# Nanobody mutations against cobalt-precorrin-2 C(20)-methyltransferase

A phenylalanine on a short strand, with charged helices and loops nearby, marked the binding site on cobalt-precorrin-2 C(20)-methyltransferase from Eubacteriales. Nothing was measured in the laboratory: all structures and effects on binding were predicted by computation.

Target sequence, possibly one domain of the protein: MERGSLYCVSTGPGDPMLMTLKAVQVTEQCPVVALSVDFTRRDKSCGKKDTKSLRENCAAYQIAAPVVKGIEGKEHLFLSMPMTKDKEVLSASHRQAADRIIEYLSQGISVAWLTLGDTTIYASSLYAARLVKEGGYQVELISGVPSFCAAAARLGEPLVSGSQQLHILPSSYRIEEALACPGTKVLMKAGSRLSQVKKLLTEQGFEAKGVQRCGMKGEKVYPSAAELDEEAGYYTLLIVKERD

Starting nanobody (VHH): EVQLLESGGGEVQPGGSLRLSCAASGFTIRYHTMSWYRQAPGKQREWVSTIFRIGKTYYAESVKGRFTISRDNAKNTLYLQMSSLRAEDTAVYYCAKSIVSNEDLVDDEDFIDYWGQGTLVTVKP

Folding the sequences together gives this model.
């Protein structure tokens, strides 16, 4: 019996022209496109937001739409991926997403699940994808351009040169430990700690640059640590160079 | 060209039955979510029933147990079997093609990309 496959498809960091040809081709070939959304919790008293905004608020969809022919006519499957630290809510959402996907795969219907950036780098969808794979279904990850590569290109500078190390640190990093690493440090999603980070970078003489929303509407470039806007949003990426 | 053509409407006594048909052309219904909506005179259009491409069916509370949605993929036709009809079921019934298969969104017209012209069902008082 032929089963469908799950494709976790990277859409790249913002610019539709940075979506890979393979990502476009795989997405065009799947009859179903899965999109991660943060549904408002059901409150029986709430008025409903216009559901066309679900796609408008999905960055991965907005990147794919200009370059994936026919995406608007495909079946859309909206998967709840809430922005919470509650482990029970997260675990339940990952299971529910996996179960919905499996309903399609078990009937031979392949699903393309779109992910901003590169699907292998801190993507919450991979927790659900693991459950799909554990269910005996094929899962394929389709690579994309990571945000820090696009950011470095936007700045016109290499991430690393020669034998320098590259350290990529998640939003939970300890800044002092990160700065002790040799080579270039990429600080993902520095936003909520940007004031602390800016102070340490300045005091210790680190060269750092930032890009917010690279390749997208509202992009901002911060050419130095001193120019970092301490009120910059959650989507600010910092590239911290090795001293000297 | 996508077209949805409803038929089977008419007058019926309370407690009676009708079967509505929706012949689809320009696409294959088995690959899509299909819905029925209705609009009574002077009221907003309301969702009645939906069938997903994977076969799951959903019904508005007002019609559960009385209406059955089904499809014949060989004839590319959607059906609504209506029984135990009541005066409040009087409406123009519309066949619709949806691009979404979320249970929480079955009643959202924003995801309907094609509508039929409608067929009138009148349940006599």
């Amino acid at each position: 019996m032929e089963r469908g496959s799950l494709y976790c498809v990277s859409t790249g960091p913002g610019d539709p022209m940075l979506m890979t040809l393979k990502a476009v081709q795989v997405t065009e070939q799947c009859p179903v496109v899965a999109l991660s959304v943060d549904f408002t919790r059901r409150d029986k008293s709430c008025g409903k937001k216009d559901t066309k905004s679900l796609r408008e608020n999905c960055a991965a969809y907005q990147i794919a739409a200009p370059v994936v022919k026919g995406i608007e006519g495909k079946e859309h499957l909206f998967l709840s991926m809430p922005m919470t630290k509650d482990k029970e809510v997260l675990s339940a959402s990952h299971r529910q997403a996996a179960d919905r996907i499996i309903e399609y795969l078990s009937q031979g219907i392949s699903v393309a699940w779109l992910t901003l950036g590169d699907t292998t780098i801190y993507a919450s969808s991979l927790y659900a994808a693991r459950l799909v794979k554990e269910g005996g279904y094929q899962v394929e990850l389709i690579s994309g351009v990571p945000s820090f590569c696009a950011a470095a290109a936007r700045l016109g500078e290499p991430l690393v040169s020669g034998s320098q190390q590259l350290h990529i640190l998640p939003s939970s990093y300890r800044i002092e430990e990160a700065l002790a690493c040799p080579g270039t440090k990429v600080l993902m999603k520095a936003g909520s700690r940007l004031s602390q980070v800016k102070k340490l970078l300045t005091e210790q003489g680190f060269e750092a640059k930032g890009v917010q929303r690279c390749g997208m509407k509202g992009e901002k470039v911060y050419p130095s640590a001193a120019e970092l806007d301490e009120e910059a949003g959650y989507y600010t990426l910092l590239i911290v160079k090795e001293r000297d | 060209e996508v077209q949805l053509l409803e038929s089977g409407g008419g007058e019926v006594q309370p407690g009676g039955s009708l079967r509505l048909s929706c012949a689809a052309s320009g696409f294959t219904i088995r690959y899509h979510t299909m819905s029925w909506y209705r609009q009574a005179p002077g009221k907003q259009r309301e969702w009645v029933s939906t069938i997903f491409r994977i076969g799951k069916t959903y019904y508005a509370e007002s019609v559960k147990g009385r209406f059955t949605i089904s499809r014949d993929n060989a004839k590319n036709t959607l059906y609504l079997q209506m029984s135990s009809l009541r005066a409040e079921d009087t409406a123009v019934y519309y066949c619709a093609k949806s691009i979404v298969s979320n249970e929480d969104l079955v009643d959202d017209e924003d995801f309907i990309d094609y509508w039929g012209q409608g067929t009138l069902v009148t349940v006599k008082p």

Residues were numbered sequentially along each chain, without an antibody numbering scheme. In the starting model, the binder's CDR3 loop lay along target strand residues E75 to F78 and reached target K48, T51 and K52, while CDR2 met the target helix carrying E103, Y104 and Q107. Each binder mutant was made from, and compared with, the best design so far, termed the incumbent.

1. The first mutant changed D to H at position 108 and D to E at position 110, both in CDR3. D108 had hydrogen-bonded to and packed against target T51, and D110 had rested on target K52. The pair was predicted to strengthen binding and became the incumbent. H108 kept the T51 contacts, and E110 added hydrogen bonds to T51 and the K52 backbone, although binder F111 left target F78. Glutamate's longer reach may have helped, but neither mutation was tested alone.

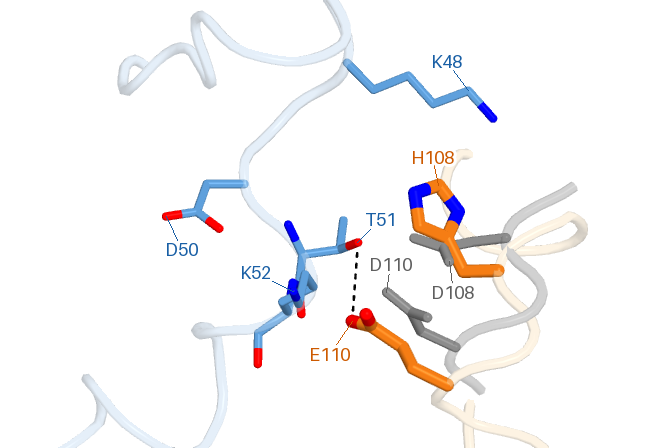
D to E at position 110 and D to H at position 108 near target T51 and K52, with old side chains gray, new ones orange and target residues blue. Throughout, dashed lines are the polar contacts of just the one model drawn; only those that persist from model to model count as bonds in the text.

2. This mutant combined H to Y at position 32 in CDR1 with I to Y at position 99 and E to Q at position 110 in CDR3. H32 had grazed target G73 and E75, I99 had touched target G73 and paired backbones with target H76, and E110 had held target T51 and K52. The combination was computed to be strongly unfavorable and was discarded. No reliable complex emerged. Tyrosine may have crowded the strand pairing, but the cause could not be assigned.

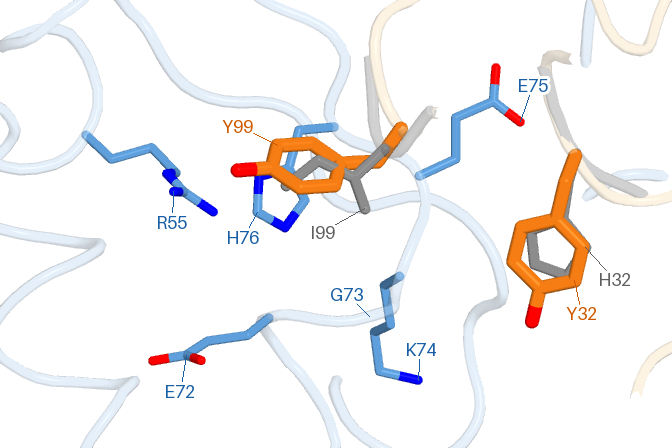
I to Y at position 99 and H to Y at position 32, superimposed on the incumbent's pose near target G73, E75 and H76.

3. The mutations were H to L at position 32, N to Y at position 102 and H back to D at position 108. N102, in CDR3, had lain against target F78 and hydrogen-bonded to its backbone, while H32 had skimmed target G73 and E75 and H108 had bonded to target T51. Binding was predicted to weaken greatly, and the incumbent stood. The binder could not be placed with confidence. Since the starting design had accommodated D108, losing the compact amide at 102 was a plausible cause, though L32 could have contributed.

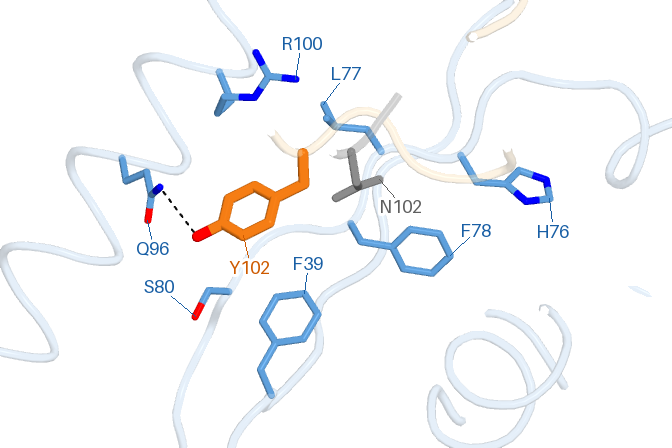
N to Y at position 102 beside target H76, L77 and F78.

4. I to W at position 54 in CDR2 was paired with D to N at position 113 in CDR3. I54 had nestled against target E103, Y104 and Q107, with a backbone hydrogen bond to Q107, whereas D113 had only brushed target G73. The pair was computed to be unfavorable and was not kept. W54 lost the E103 contact and the hydrogen bond, binder K56 lost its salt bridge to target E103, and N113 made no lasting contact. The bulky indole probably fitted the helix poorly, outweighing some new packing by CDR3.

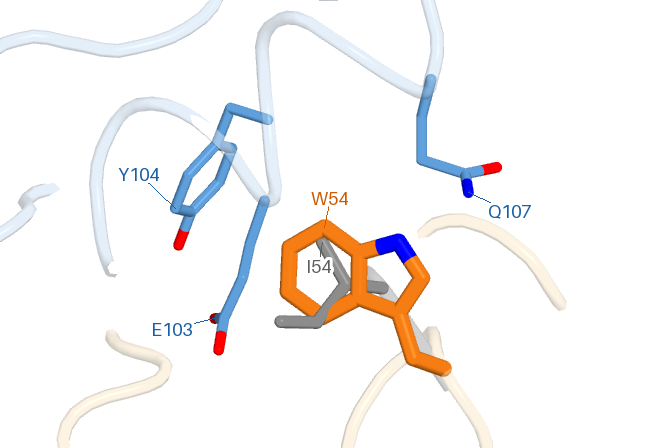
I to W at position 54 beside target E103, Y104 and Q107.

5. This mutant carried I to V at position 29 in CDR1 and H to N at position 108. I29 had no persistent target contact, and H108 had both packed against and bonded to target T51. The mutations were predicted to weaken binding and were dropped. V29 stayed off the target, while N108 hydrogen-bonded to target T51 and the K49 backbone but no longer packed on T51. That loss may have mattered, even though binder F111 regained target F78.

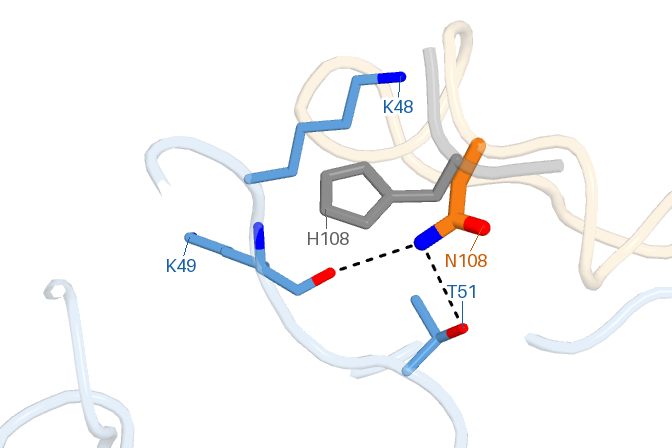
H to N at position 108 near target K48, K49 and T51.

6. A single mutation, I to Y at position 54, replaced the side chain seated against target E103, Y104 and Q107. It was computed to be highly unfavorable, leaving the incumbent in place. Modelling gave no dependable binding arrangement. Together with the tryptophan mutant, this suggested that the helix surface suited a compact, branched aliphatic group better than a large aromatic ring.

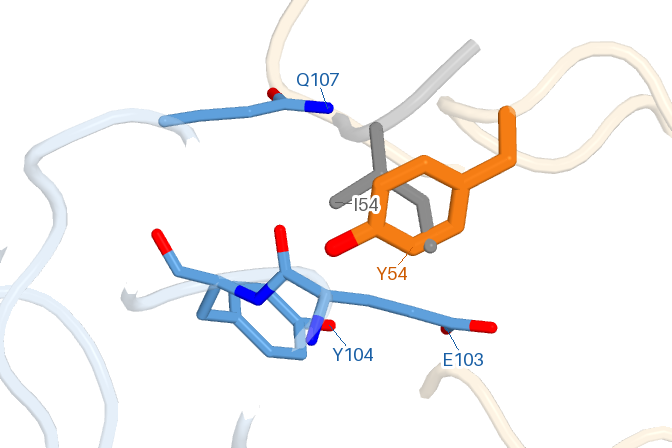
I to Y at position 54 with target E103, Y104 and Q107.

7. I to V at position 29 and H to N at position 108 returned, joined by S to A at position 101 in CDR3. S101 had hydrogen-bonded to target E75 and Y104 and, through its backbone, to target H76 and R100. I29 had lain off the interface and H108 against target T51. This mutant was predicted to strengthen binding, and all three mutations were carried forward. A101 kept the H76 bond and packed against target L77, while N108 lost steady contact. Binder D104 gained a salt bridge to target R100, and binder I99 and F111 settled against target H76 and F78, respectively. Only the alanine distinguished this mutant from mutant 5, so it accounted for the reversal. Removing the hydroxyl probably let CDR3 seat more snugly on the strand.

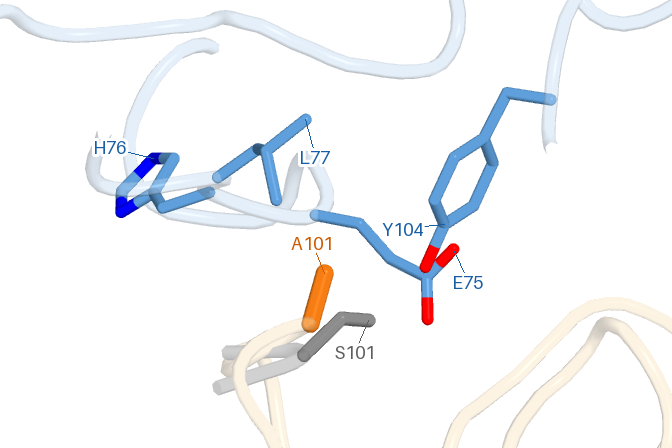
S to A at position 101 among target E75, H76, L77 and Y104.

8. R to Y at position 53 altered a CDR2 residue that had formed a salt bridge with target E75 and packed against target P31, E75 and I109. Binding was predicted to weaken sharply, and the mutation was rejected. No trustworthy pose was found. A rigid, neutral ring presumably could not replace arginine's flexible reach and positive charge beside the glutamate.

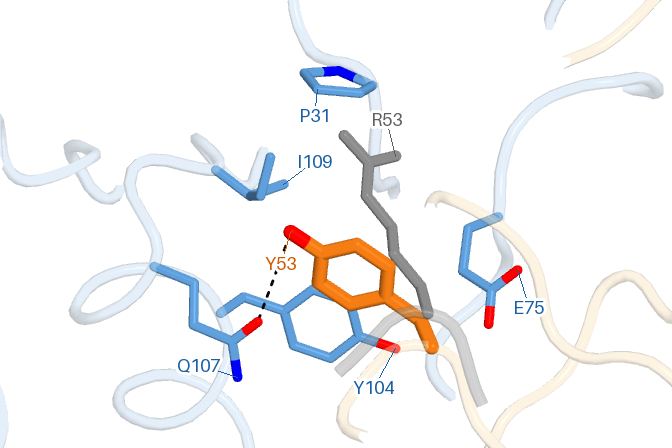
R to Y at position 53 near target P31, E75 and I109.

9. Two starting residues were restored, by A to S at position 101 and E to D at position 110. A101 had contacted target H76 and L77, and E110 by then only grazed target K52 and S53. The result was computed to be unfavorable, so the incumbent remained. S101 recovered its hydrogen bonds and D110 bonded to target T51, but the L77 packing disappeared. Binder T33 also lost its bonds to target E75, and binder I99 its packing on target H76. Serine may have competed with T33 for E75, although its effect was not isolated here.

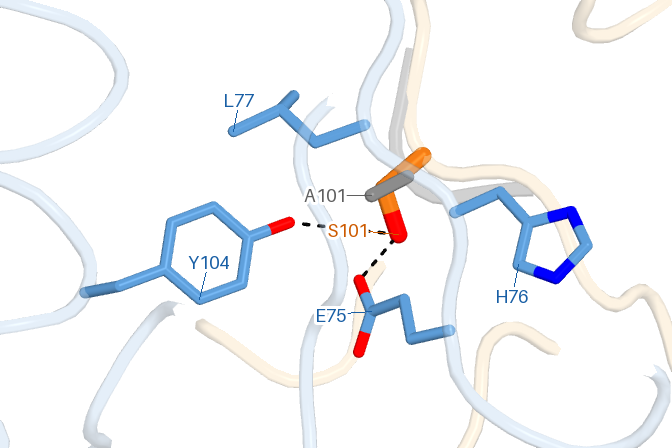
A to S at position 101 beside target E75, H76, L77 and Y104.

10. The mutations were T to K at position 33 in CDR1, I to T at position 54 and N to L at position 102. T33 had hydrogen-bonded to target E75, I54 had sat on the target helix, and N102 had bonded to the backbone of target F78. The set was predicted to weaken binding severely and was abandoned. The model yielded no credible complex. Leucine's side chain could not supply asparagine's hydrogen bond, but with several anchors altered together, none could be singled out.

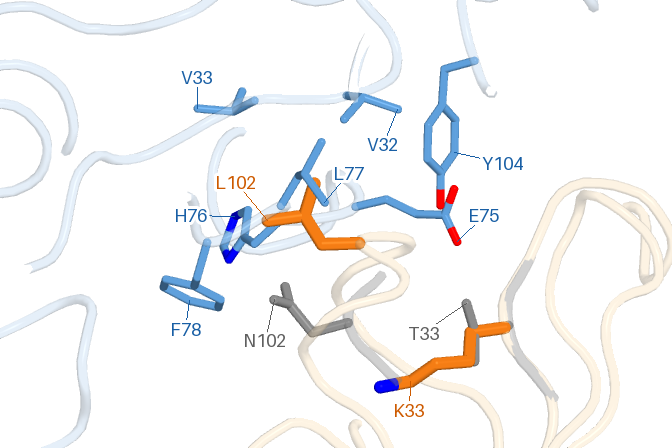
N to L at position 102 and T to K at position 33, overlaid on the incumbent's pose near target E75, L77 and F78.

11. N to I at position 102 accompanied D to L at position 104, both in CDR3. N102 had engaged target F78, and D104 had formed the salt bridge to target R100. The pair was computed to be very unfavorable and was set aside. The binder's placement became uncertain. Both replacements removed polar groups that had specific partners, a loss that added hydrophobic surface apparently could not offset.

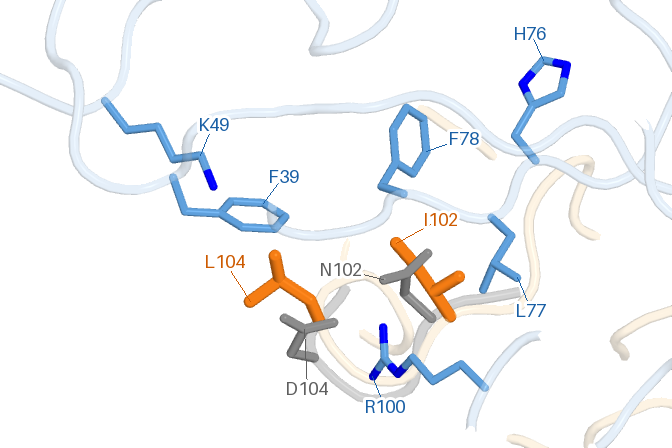
N to I at position 102 and D to L at position 104, placed on the incumbent's pose near target F78 and R100.

12. F to L at position 52 changed a CDR2 residue with no consistent target contact. The mutation was computed to be favorable, and this mutant became the incumbent. L52 made only glancing contact with target Y104, too little to explain the gain. The smaller side chain may have eased the fit of neighbouring residues.

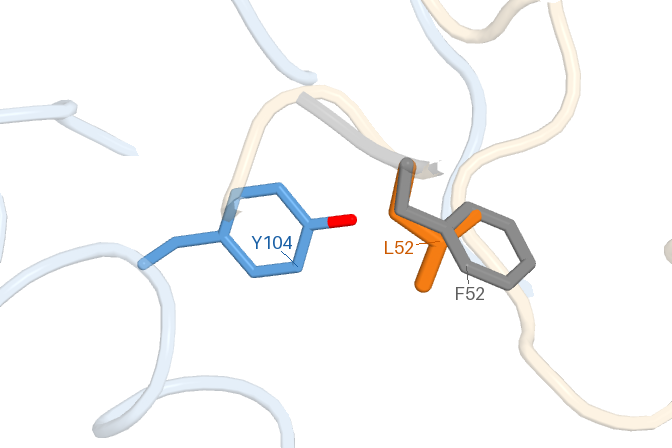
F to L at position 52 near target Y104.

13. This mutant combined T to P at position 28 in CDR1, A to S at position 101 and N to D at position 108. T28 had no stable target contact, A101 had engaged target H76, L77 and Y104, and N108 had lightly touched target K48, K49 and T51. Binding was predicted to weaken greatly, and the incumbent was retained. P28 stayed off the target and D108 remained peripheral. S101 traded packing on L77 and Y104 for side-chain hydrogen bonds to target E75 and Y104, and binder I99 again lost its H76 packing. This fitted a preference for alanine, though the other mutations may have deepened the loss.

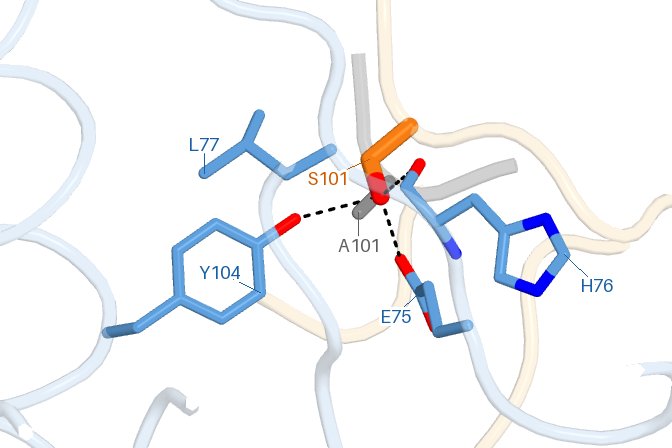
A to S at position 101 with target E75, H76, L77 and Y104.

14. A to N at position 101 was combined with N to S at position 102. A101 had fitted against target H76, L77 and Y104, and N102 against target L77 and F78. The mutant was computed to be strongly unfavorable and was not adopted. No well-defined complex resulted. Asparagine may have been too large at 101, or serine too short at 102 to reach the F78 backbone.

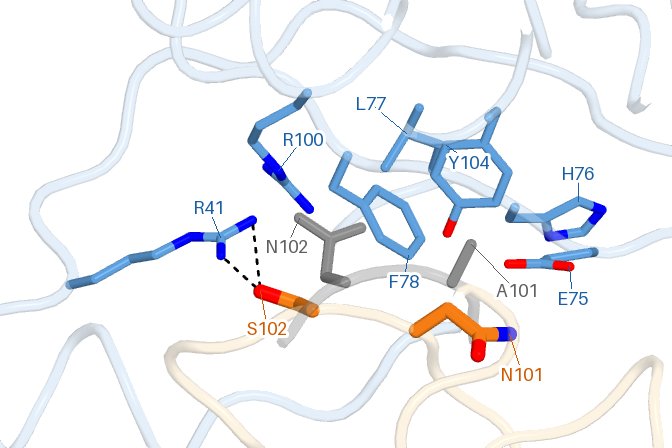
A to N at position 101 and N to S at position 102 along target H76, L77 and F78.

15. The mutations were T to H at position 33 and N to D at position 102. T33 had hydrogen-bonded to target E75, and N102 to the backbone of target F78. They were predicted to weaken binding substantially, and the incumbent stayed. The binder again lacked a reliable pose. Aspartate matched asparagine's shape but added charge and lacked its hydrogen-bond donor, a possible cause that could not be separated from the histidine.

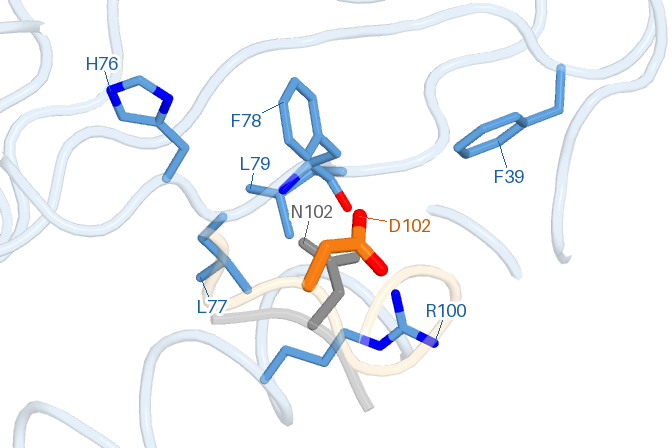
N to D at position 102, superimposed on the incumbent's pose beside target L77, F78 and R100.

The best design overall was mutant 12, predicted to bind far more strongly than the starting nanobody. It differed from the start by carrying V29, L52, A101, N108 and E110.

Final sequence: EVQLLESGGGEVQPGGSLRLSCAASGFTVRYHTMSWYRQAPGKQREWVSTILRIGKTYYAESVKGRFTISRDNAKNTLYLQMSSLRAEDTAVYYCAKSIVANEDLVDNEEFIDYWGQGTLVTVKP

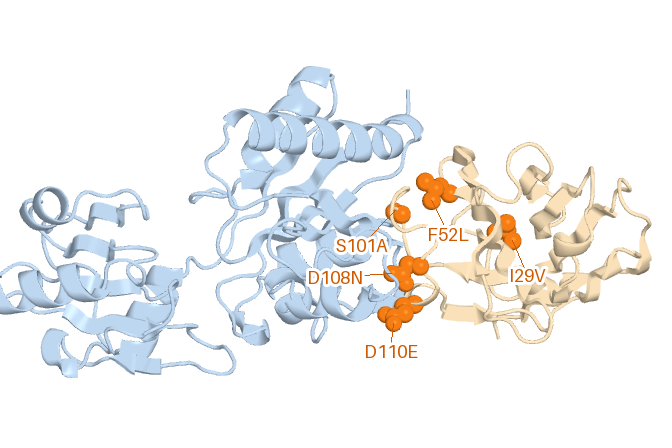
The whole final complex, with the target pale blue, the binder pale orange and side chains that differ from the start as orange spheres.

The predictions favored a binder whose CDR3 paired with the backbone of target H76 through positions 99 and 101 and covered target F78 with hydrophobic V100, L105 and F111. Position 101 preferred a small nonpolar alanine, even though serine offered more hydrogen bonds. The amide of binder N102 appeared worth preserving: every replacement fared far worse, although each came with other mutations. In CDR2, the models favored leucine at 52, arginine at 53 beside target E75 and I109, and isoleucine at 54 against the helix.

Polar contacts surrounded this core, pairing binder T33 with target E75, binder K56 with target E103, binder D104 with target R100, and binder E110 with target T51 and K52. The predictions argued against large aromatic side chains at 53 and 54, polar ones at 101, and combinations that exchanged partnered polar groups in CDR3 for hydrophobic bulk.